Antibody Fv variants against Porphyromonas structural protein P5

The target was structural protein P5 from Porphyromonas, or possibly one domain of it.

Target sequence: MTQPRGLRNNNPLNIRRTQSKWLGEVDSLKGQRDTAFCQFSSLVYGYRAAGKLLQTYQKKYKLYVLSQIIGRWAPPSENNTRAYADRVATQMTQELGEPISVASLLDVCKDKETLCALLVSMHLVENGQFPSALELNAINQAVAMLCRG

Starting Fv: VH: EVQLVQSGAEVKKPGASVKVSCKASGYSLLQSIIHWVRQAPGQGLEWIGGITVYLDKEKYRQKFQGRVTMTADTSTSTVYMELSSLRSEDTAVYYCARANLVMSGDRGTFFLDVWGQGTLVTVSS VL: DVQVTQSPSSLSASVGDRVTITCRSSQSIDYSDGNSSYSWYLHKPGKAPQLLIYEISNRASGVPDRFSGSGSGTDFTLTISSLQPEDFATYYCMQMRAMTLTFGQGTKVEIK

Predicted starting complex, target first:
Amino acid sequence: MTQPRGLRNNNPLNIRRTQSKWLGEVDSLKGQRDTAFCQFSSLVYGYRAAGKLLQTYQKKYKLYVLSQIIGRWAPPSENNTRAYADRVATQMTQELGEPISVASLLDVCKDKETLCALLVSMHLVENGQFPSALELNAINQAVAMLCRG
Amino acid sequence: EVQLVQSGAEVKKPGASVKVSCKASGYSLLQSIIHWVRQAPGQGLEWIGGITVYLDKEKYRQKFQGRVTMTADTSTSTVYMELSSLRSEDTAVYYCARANLVMSGDRGTFFLDVWGQGTLVTVSS
Amino acid sequence: DVQVTQSPSSLSASVGDRVTITCRSSQSIDYSDGNSSYSWYLHKPGKAPQLLIYEISNRASGVPDRFSGSGSGTDFTLTISSLQPEDFATYYCMQMRAMTLTFGQGTKVEIK
């Protein structure tokens, strides 16, 4: 059974390479370079990068609305963005116990539970499978790094 | 193989508290959303509340708000439901159940796929 | 708050009969418009409830073909195409939305 690409790269949310390097980003893993997607030395760094990027959407671009967040993450030119956003909203609703729609406002900078739920939900969509216990621990560690008060 | 095993029957007096345990095996409790459901004699199934273990986040039916506490201990793979200020109408069989979180096509779906065997709580004078 | 009304509350039928149980939600559950899901459970005295149908029409693992589900909007149906002796039980529909579970009041199926 072959791991999804994002998991092989320690990049579970499939962040694409850019000019900038993320904390923990490496050029290759085990002699294999993915030219399109980031590779990280550990899962914690992969989730941290994803969480940081989502926080940047809010802080720099004022993207609070779930559909806008997903629209930037998974643009329509490359994705079925509406289906992605609907799946995330459905998952987050059950995780948080609150109605979440594609129109919902999210505070990923201050609300640790919201950032964690968003990362878990996006992981499910990106990888087609729910995070493992190890991956959930890595998400929690990444969120703790990003939401230090 | 996936199982939820609950603690044994309890007899309580009105005003006391009861703490029912639900131990998971065959899978990781950390990945779970666990719900609690009861059935009083001659009545239907009634939802009490649930806990999303990996978020440490609970939601309770309003009727039980203030009397129920749900907690999880991942080190022992056990979820607890504590119900306080017991009344005779709290006499029921209490079940824990795991919500399954499945993405089907473009939608997520949730259902209770694994149930504990039930715990009879009897509240009598 | 969502209310789920199940009918009938009880019925008697013979082996081989077709049985239909309905649930009505007070709030429309269009899968494209909401974060709600519907499932059906079988409950026998002294046993834990057992999942039969999830997401309106999908049979759970090991559930016989005689069980089927359908529905849309506010109305959902469980059908047993040919009732068997082991099917005597109380049947519940359940709506889940935002971690809130709402059960119908149950339908007791008695076999003559």

The site was largely helical, comprising the stretch around Gln94 and Glu95, a face bearing Glu113, Cys116 and Val120, and a patch from Phe130 to Leu136. Target residues have no prefix here, while binder residues carry H: or L: for the heavy or light chain, each numbered sequentially. All structures and changes in binding were predicted by computation, and none was observed experimentally.

The first candidate carried H:Leu30Arg in CDR-H1, where the leucine had rested against Ala133 and Leu136. Compared with the starting design, it was predicted to reduce affinity greatly. The variant could not be placed reliably on the target, so its contacts were unknown. A long, charged side chain probably suited this nonpolar patch poorly, and the start remained the running best.

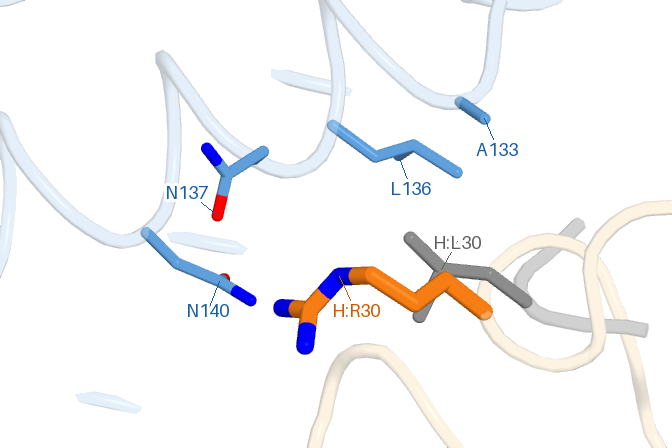
H:Leu30Arg is shown near Ala133 and Leu136, with the old side chain in gray, the new one in orange and target residues in blue. The close-ups each come from a single predicted structure, whose polar contacts are dashed; only those that persist from model to model count as bonds in the text.

H:Leu55Tyr changed a CDR-H2 leucine that lay against Glu95 and Cys116. For predicted binding, the replacement was very harmful, and it was dropped. No dependable bound structure emerged, but the rigid aromatic ring may have been too large for the space that leucine occupied against the helices.

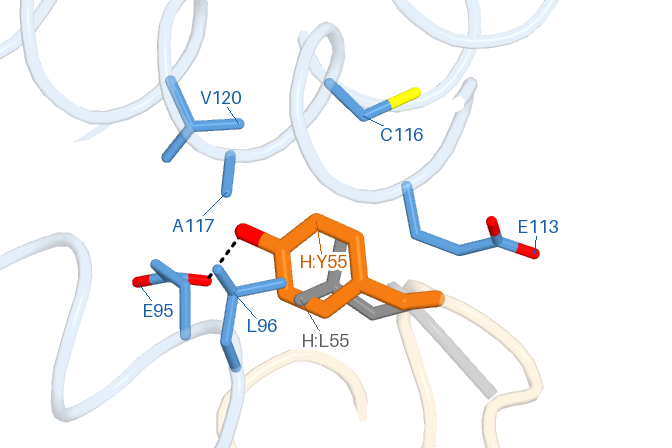
H:Leu55Tyr is shown among Glu95, Glu113, Cys116 and Val120.

H:Gln31Ala shortened a CDR-H1 residue that touched Phe130, Ser132 and Leu136 and hydrogen-bonded to the Pro131 backbone. The variant's modelled grip neither tightened nor loosened appreciably. Alanine only grazed Leu136, which suggested that the glutamine's contacts brought little net benefit, perhaps because water could serve those polar groups about as well. The running best kept glutamine.

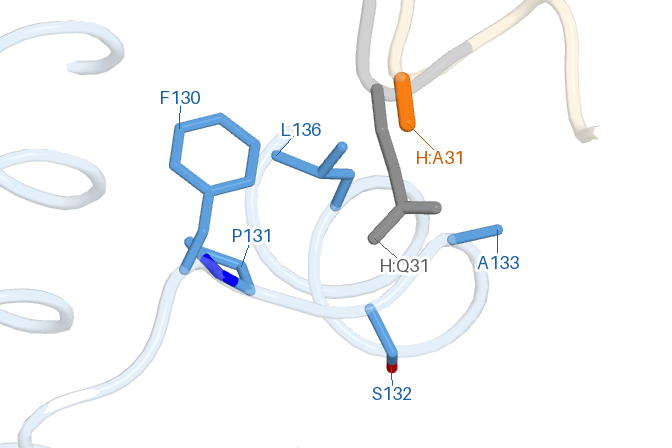
H:Gln31Ala is shown beside Phe130, Pro131, Ser132 and Leu136.

H:Phe110Tyr added a hydroxyl to a CDR-H3 ring that leaned on Gln94. It yielded a much tighter predicted binder, which became the running best. Tyrosine lay against both Gln94 and Glu95 and hydrogen-bonded to the latter. Elsewhere, the H:Tyr54 backbone bonded to Asn140, and H:Leu55 and H:Lys57 settled against Glu113, although some contacts with Phe130 and Arg87 were lost. The hydroxyl likely suited these polar surroundings and may have helped reseat the neighboring loops.

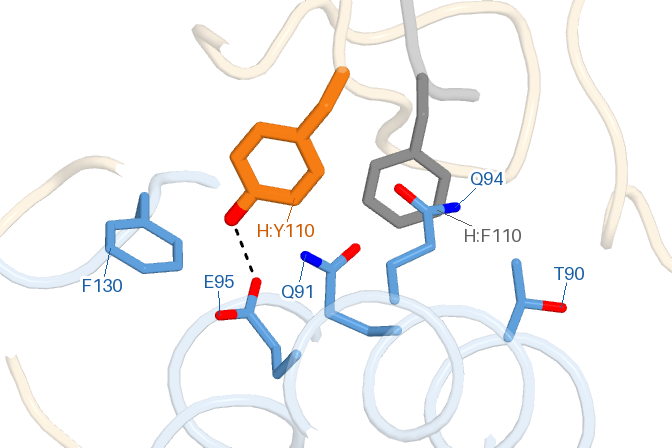
H:Phe110Tyr is shown with Thr90, Gln91, Gln94 and Glu95.

H:Gly108Leu put a side chain on a CDR-H3 glycine whose backbone hydrogen-bonded to Gln94. Compared with the running best, it was predicted to reduce affinity sharply, so glycine stayed. Leucine made contact with Thr90, Gln91 and Gln94, but the bond from H:Tyr54 to Asn140, a salt bridge from H:Lys57 to Glu98 and the contact of H:Leu101 with Phe130 disappeared. The added bulk probably shifted the binder, costing more elsewhere than it gained locally.

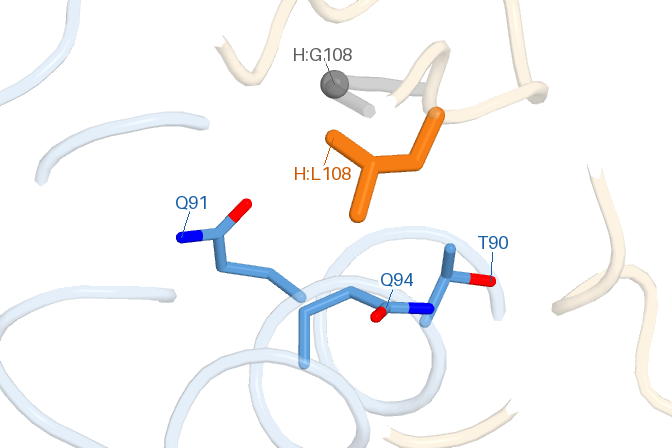
H:Gly108Leu is shown against Thr90, Gln91 and Gln94.

H:Ala99Gln altered a residue at the base of CDR-H3 that had no consistent contact with the target. For computed binding it was beneficial, and it was carried forward. Glutamine only brushed Gln94, but the backbone hydrogen bond to that residue passed from H:Gly108 to H:Thr109. H:Leu101 also reached Glu95, and H:Gln31 traded Ser132 for Phe130. The direct contact hardly explained the gain, which may have come from an adjustment of the loop.

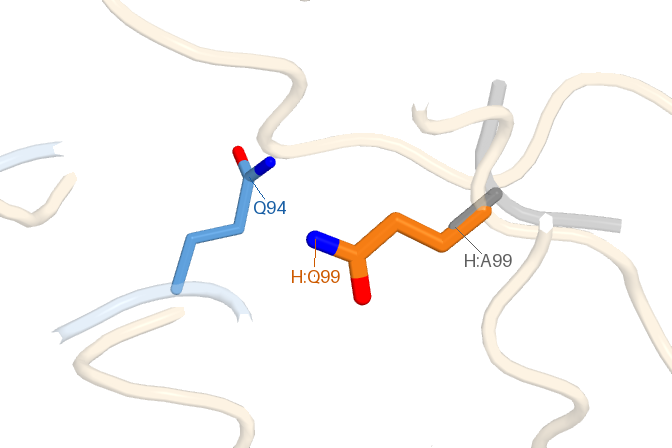
H:Ala99Gln is shown near Gln94.

The next candidate combined H:Leu101Tyr with H:Tyr110Phe in CDR-H3. The leucine had touched Gln94, Glu95 and Phe130, while the tyrosine by then rested on Gln94 alone. The predicted grip loosened, and neither replacement was kept. H:Tyr101 met Leu124 and Phe130, H:Phe110 met Thr90 and Gln94, and H:Thr109 lost its backbone bond to Gln94. Poorer engagement around Gln94 was a plausible cause, though this candidate could not separate the two replacements.

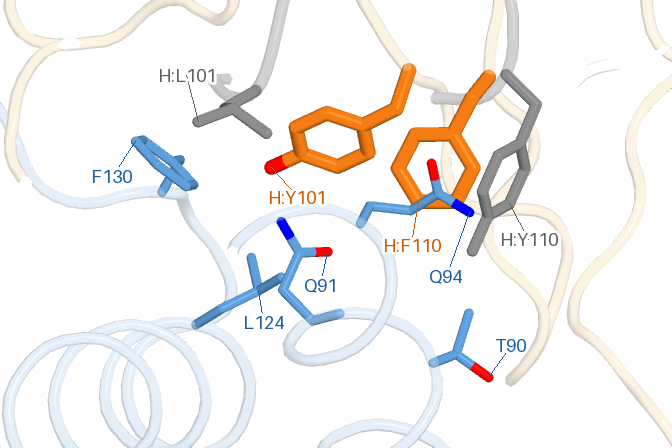
H:Leu101Tyr and H:Tyr110Phe are shown with Thr90, Gln94, Leu124 and Phe130, the old binder overlaid on the new pose.

H:Leu101Glu was then paired with L:Met96Leu. The heavy-chain leucine again started against Gln94, Glu95 and Phe130, whereas the CDR-L3 methionine made no lasting target contact. Together they yielded a binder expected to be tighter, and both entered the running best. Glutamate hydrogen-bonded to Gln94 and still touched Phe130, though it sat close to the similarly charged Glu95. L:Leu96 did not engage the target. H:Ile33 gained contact with Gln94, and the H:Asp106 backbone bonded to Arg87. The new hydrogen bonds may have outweighed the repulsion, but an internal effect of L:Leu96 was also possible, so the credit belonged to the pair.

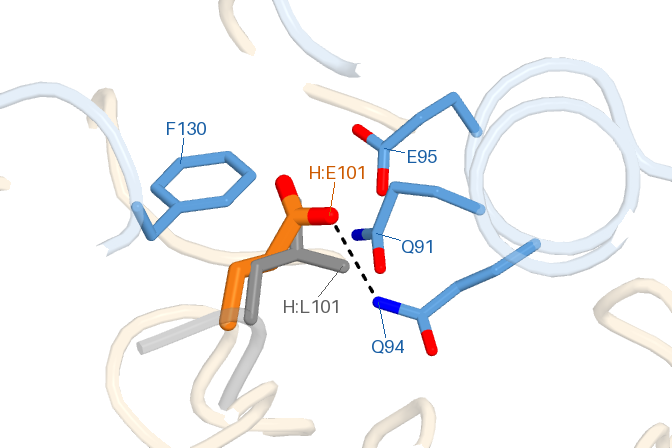
H:Leu101Glu is shown with Gln91, Gln94, Glu95 and Phe130.

H:Leu30Asn replaced the CDR-H1 leucine, which at this stage rested on Ala133. It was predicted to lower affinity far below that of the running best and was discarded. Its bound arrangement was too uncertain to interpret. Since asparagine is close to leucine in size, the result pointed to a need for nonpolar character here.

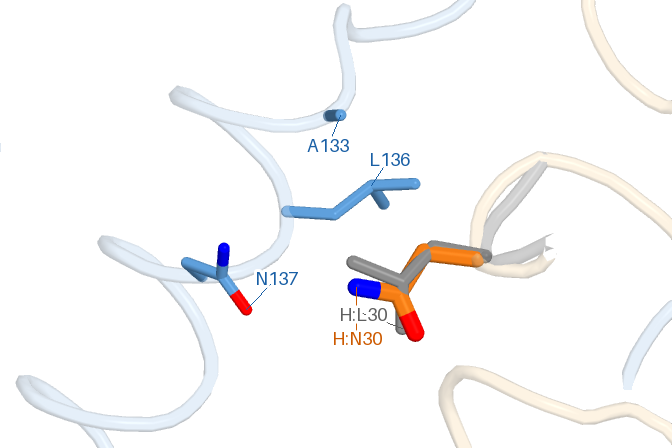
H:Leu30Asn is overlaid on the earlier design's pose near Ala133, Leu136 and Asn137.

H:Leu30His put an imidazole ring in place of the same leucine beside Ala133. For modelled binding this was severely harmful, and leucine was retained. Again there was no trustworthy placement on the target. Arginine, asparagine and histidine differ in shape but are all polar, so loss of a hydrophobic contact was the simplest shared explanation.

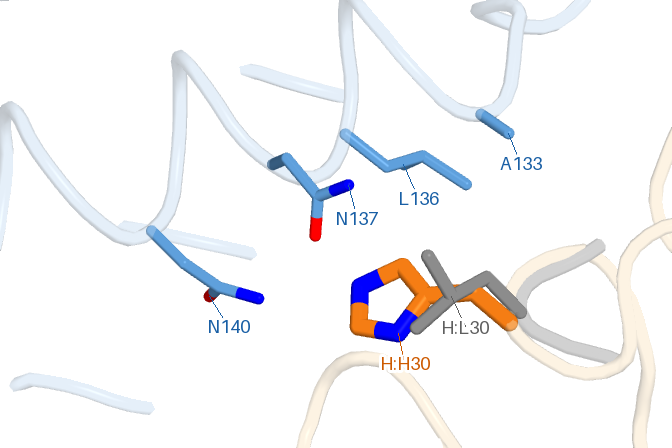
H:Leu30His is overlaid on the earlier design's pose near Ala133, Leu136, Asn137 and Asn140.

H:Gly105Tyr changed a CDR-H3 glycine whose backbone hydrogen-bonded to Arg87. The computed grip stayed about the same, and the running best was unchanged. Tyrosine made only glancing contact with Arg87, Leu124, Gly128 and Gln129. There appeared to be room for a ring here but no pocket to reward it.

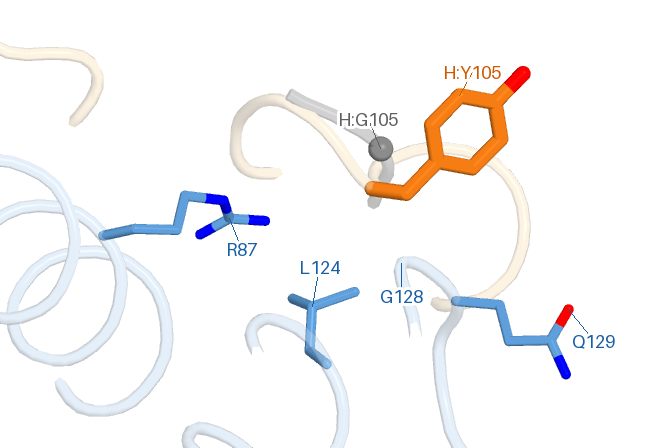
H:Gly105Tyr is shown near Arg87, Leu124, Gly128 and Gln129.

H:Thr109Asp introduced a negative charge where the CDR-H3 backbone bonded to Gln94. It yielded a looser predicted binder and was set aside. Aspartate held no stable contact with the target, and the hydrogen bonds from H:Glu101 to Gln94 and from the H:Ser104 backbone to Arg87 were also lost. The loop had probably rearranged, and new contacts from H:Tyr110 to Gln91 and Gln94 apparently did not compensate.

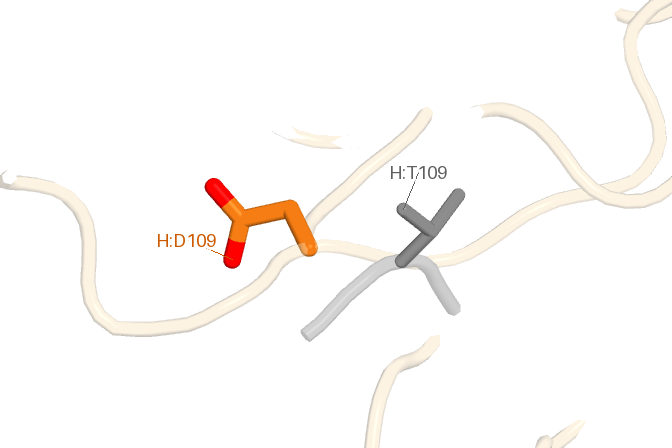
H:Thr109Asp is shown with the old binder overlaid on the new pose and no target residue near enough to draw.

H:Gly108His replaced a glycine that by then lightly touched Arg87, Thr90, Gln91 and Gln94. Compared with the running best, it was predicted to reduce affinity greatly, and it was not kept. Histidine hydrogen-bonded to Gln91, but H:Ile33 parted from Gln94, and H:Glu101 lost its bond to Gln94 and its contact with Phe130. With both leucine and histidine faring badly, the loop seemed to need glycine's small size or backbone freedom beside this helix.

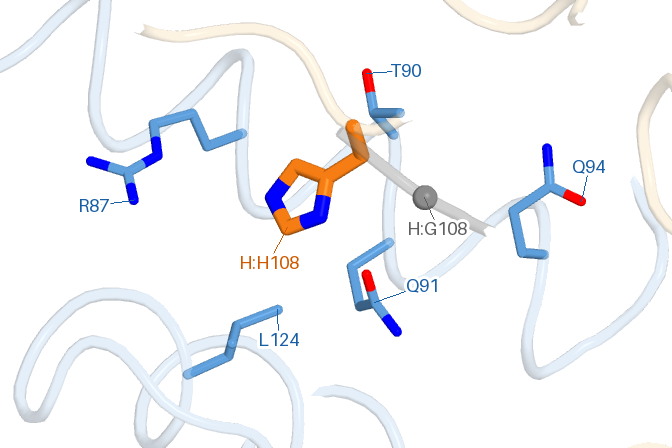
H:Gly108His is shown with Arg87, Thr90, Gln91 and Gln94.

H:Glu101Tyr removed the glutamate that bonded to Gln94, touched Phe130 and lay near Glu95. For predicted binding it was harmful, so glutamate stayed. Tyrosine contacted only Phe130. H:Ser104 lost its bonds to Arg87 and Gln94, and H:Ile33 left Gln94, although H:Gln99 gained a bond there. As in the earlier paired candidate, a ring at this position seemed to disturb the contacts around Gln94, and relieving the charge repulsion was apparently not enough to offset that.

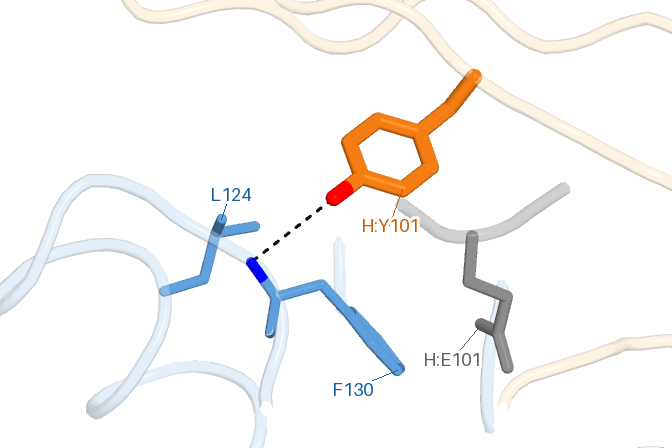
H:Glu101Tyr is shown near Leu124 and Phe130, with the old binder overlaid on the new pose.

The best design overall carried H:Ala99Gln, H:Leu101Glu, H:Phe110Tyr and L:Met96Leu. It was predicted to bind far better than the start, and its interface was modelled with confidence.

Final Fv: VH: EVQLVQSGAEVKKPGASVKVSCKASGYSLLQSIIHWVRQAPGQGLEWIGGITVYLDKEKYRQKFQGRVTMTADTSTSTVYMELSSLRSEDTAVYYCARQNEVMSGDRGTYFLDVWGQGTLVTVSS VL: DVQVTQSPSSLSASVGDRVTITCRSSQSIDYSDGNSSYSWYLHKPGKAPQLLIYEISNRASGVPDRFSGSGSGTDFTLTISSLQPEDFATYYCMQLRAMTLTFGQGTKVEIK

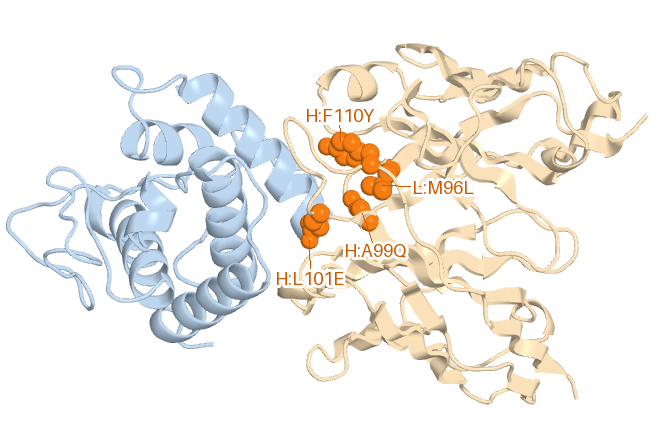
The whole final complex is shown with the target in pale blue, the binder in pale orange and the side chains that differ from the start as orange spheres.

The predictions favored a binder with aliphatic anchors and a close-fitting, polar CDR-H3. The anchors were H:Leu30 on Ala133 and H:Leu55 against Glu95, Glu113 and Cys116. In CDR-H3 they favored H:Tyr110 over phenylalanine and H:Gln99 over alanine, perhaps indirectly, since neither was a steady contact in the final complex. They also favored H:Glu101 facing Gln94, introduced together with L:Met96Leu, and H:Gly108 and H:Thr109 in a loop whose backbone bonded to Arg87 and Gln94. H:Thr52 and H:Tyr54 at Glu95, H:Lys57 at Glu113 and the light-chain contacts near Gly97 supported the interface but were never varied. H:31 and H:105 each tolerated the replacement tried. The predictions argued against polar residues at H:30, tyrosine at H:55 or H:101, aspartate at H:109 and added bulk at H:108.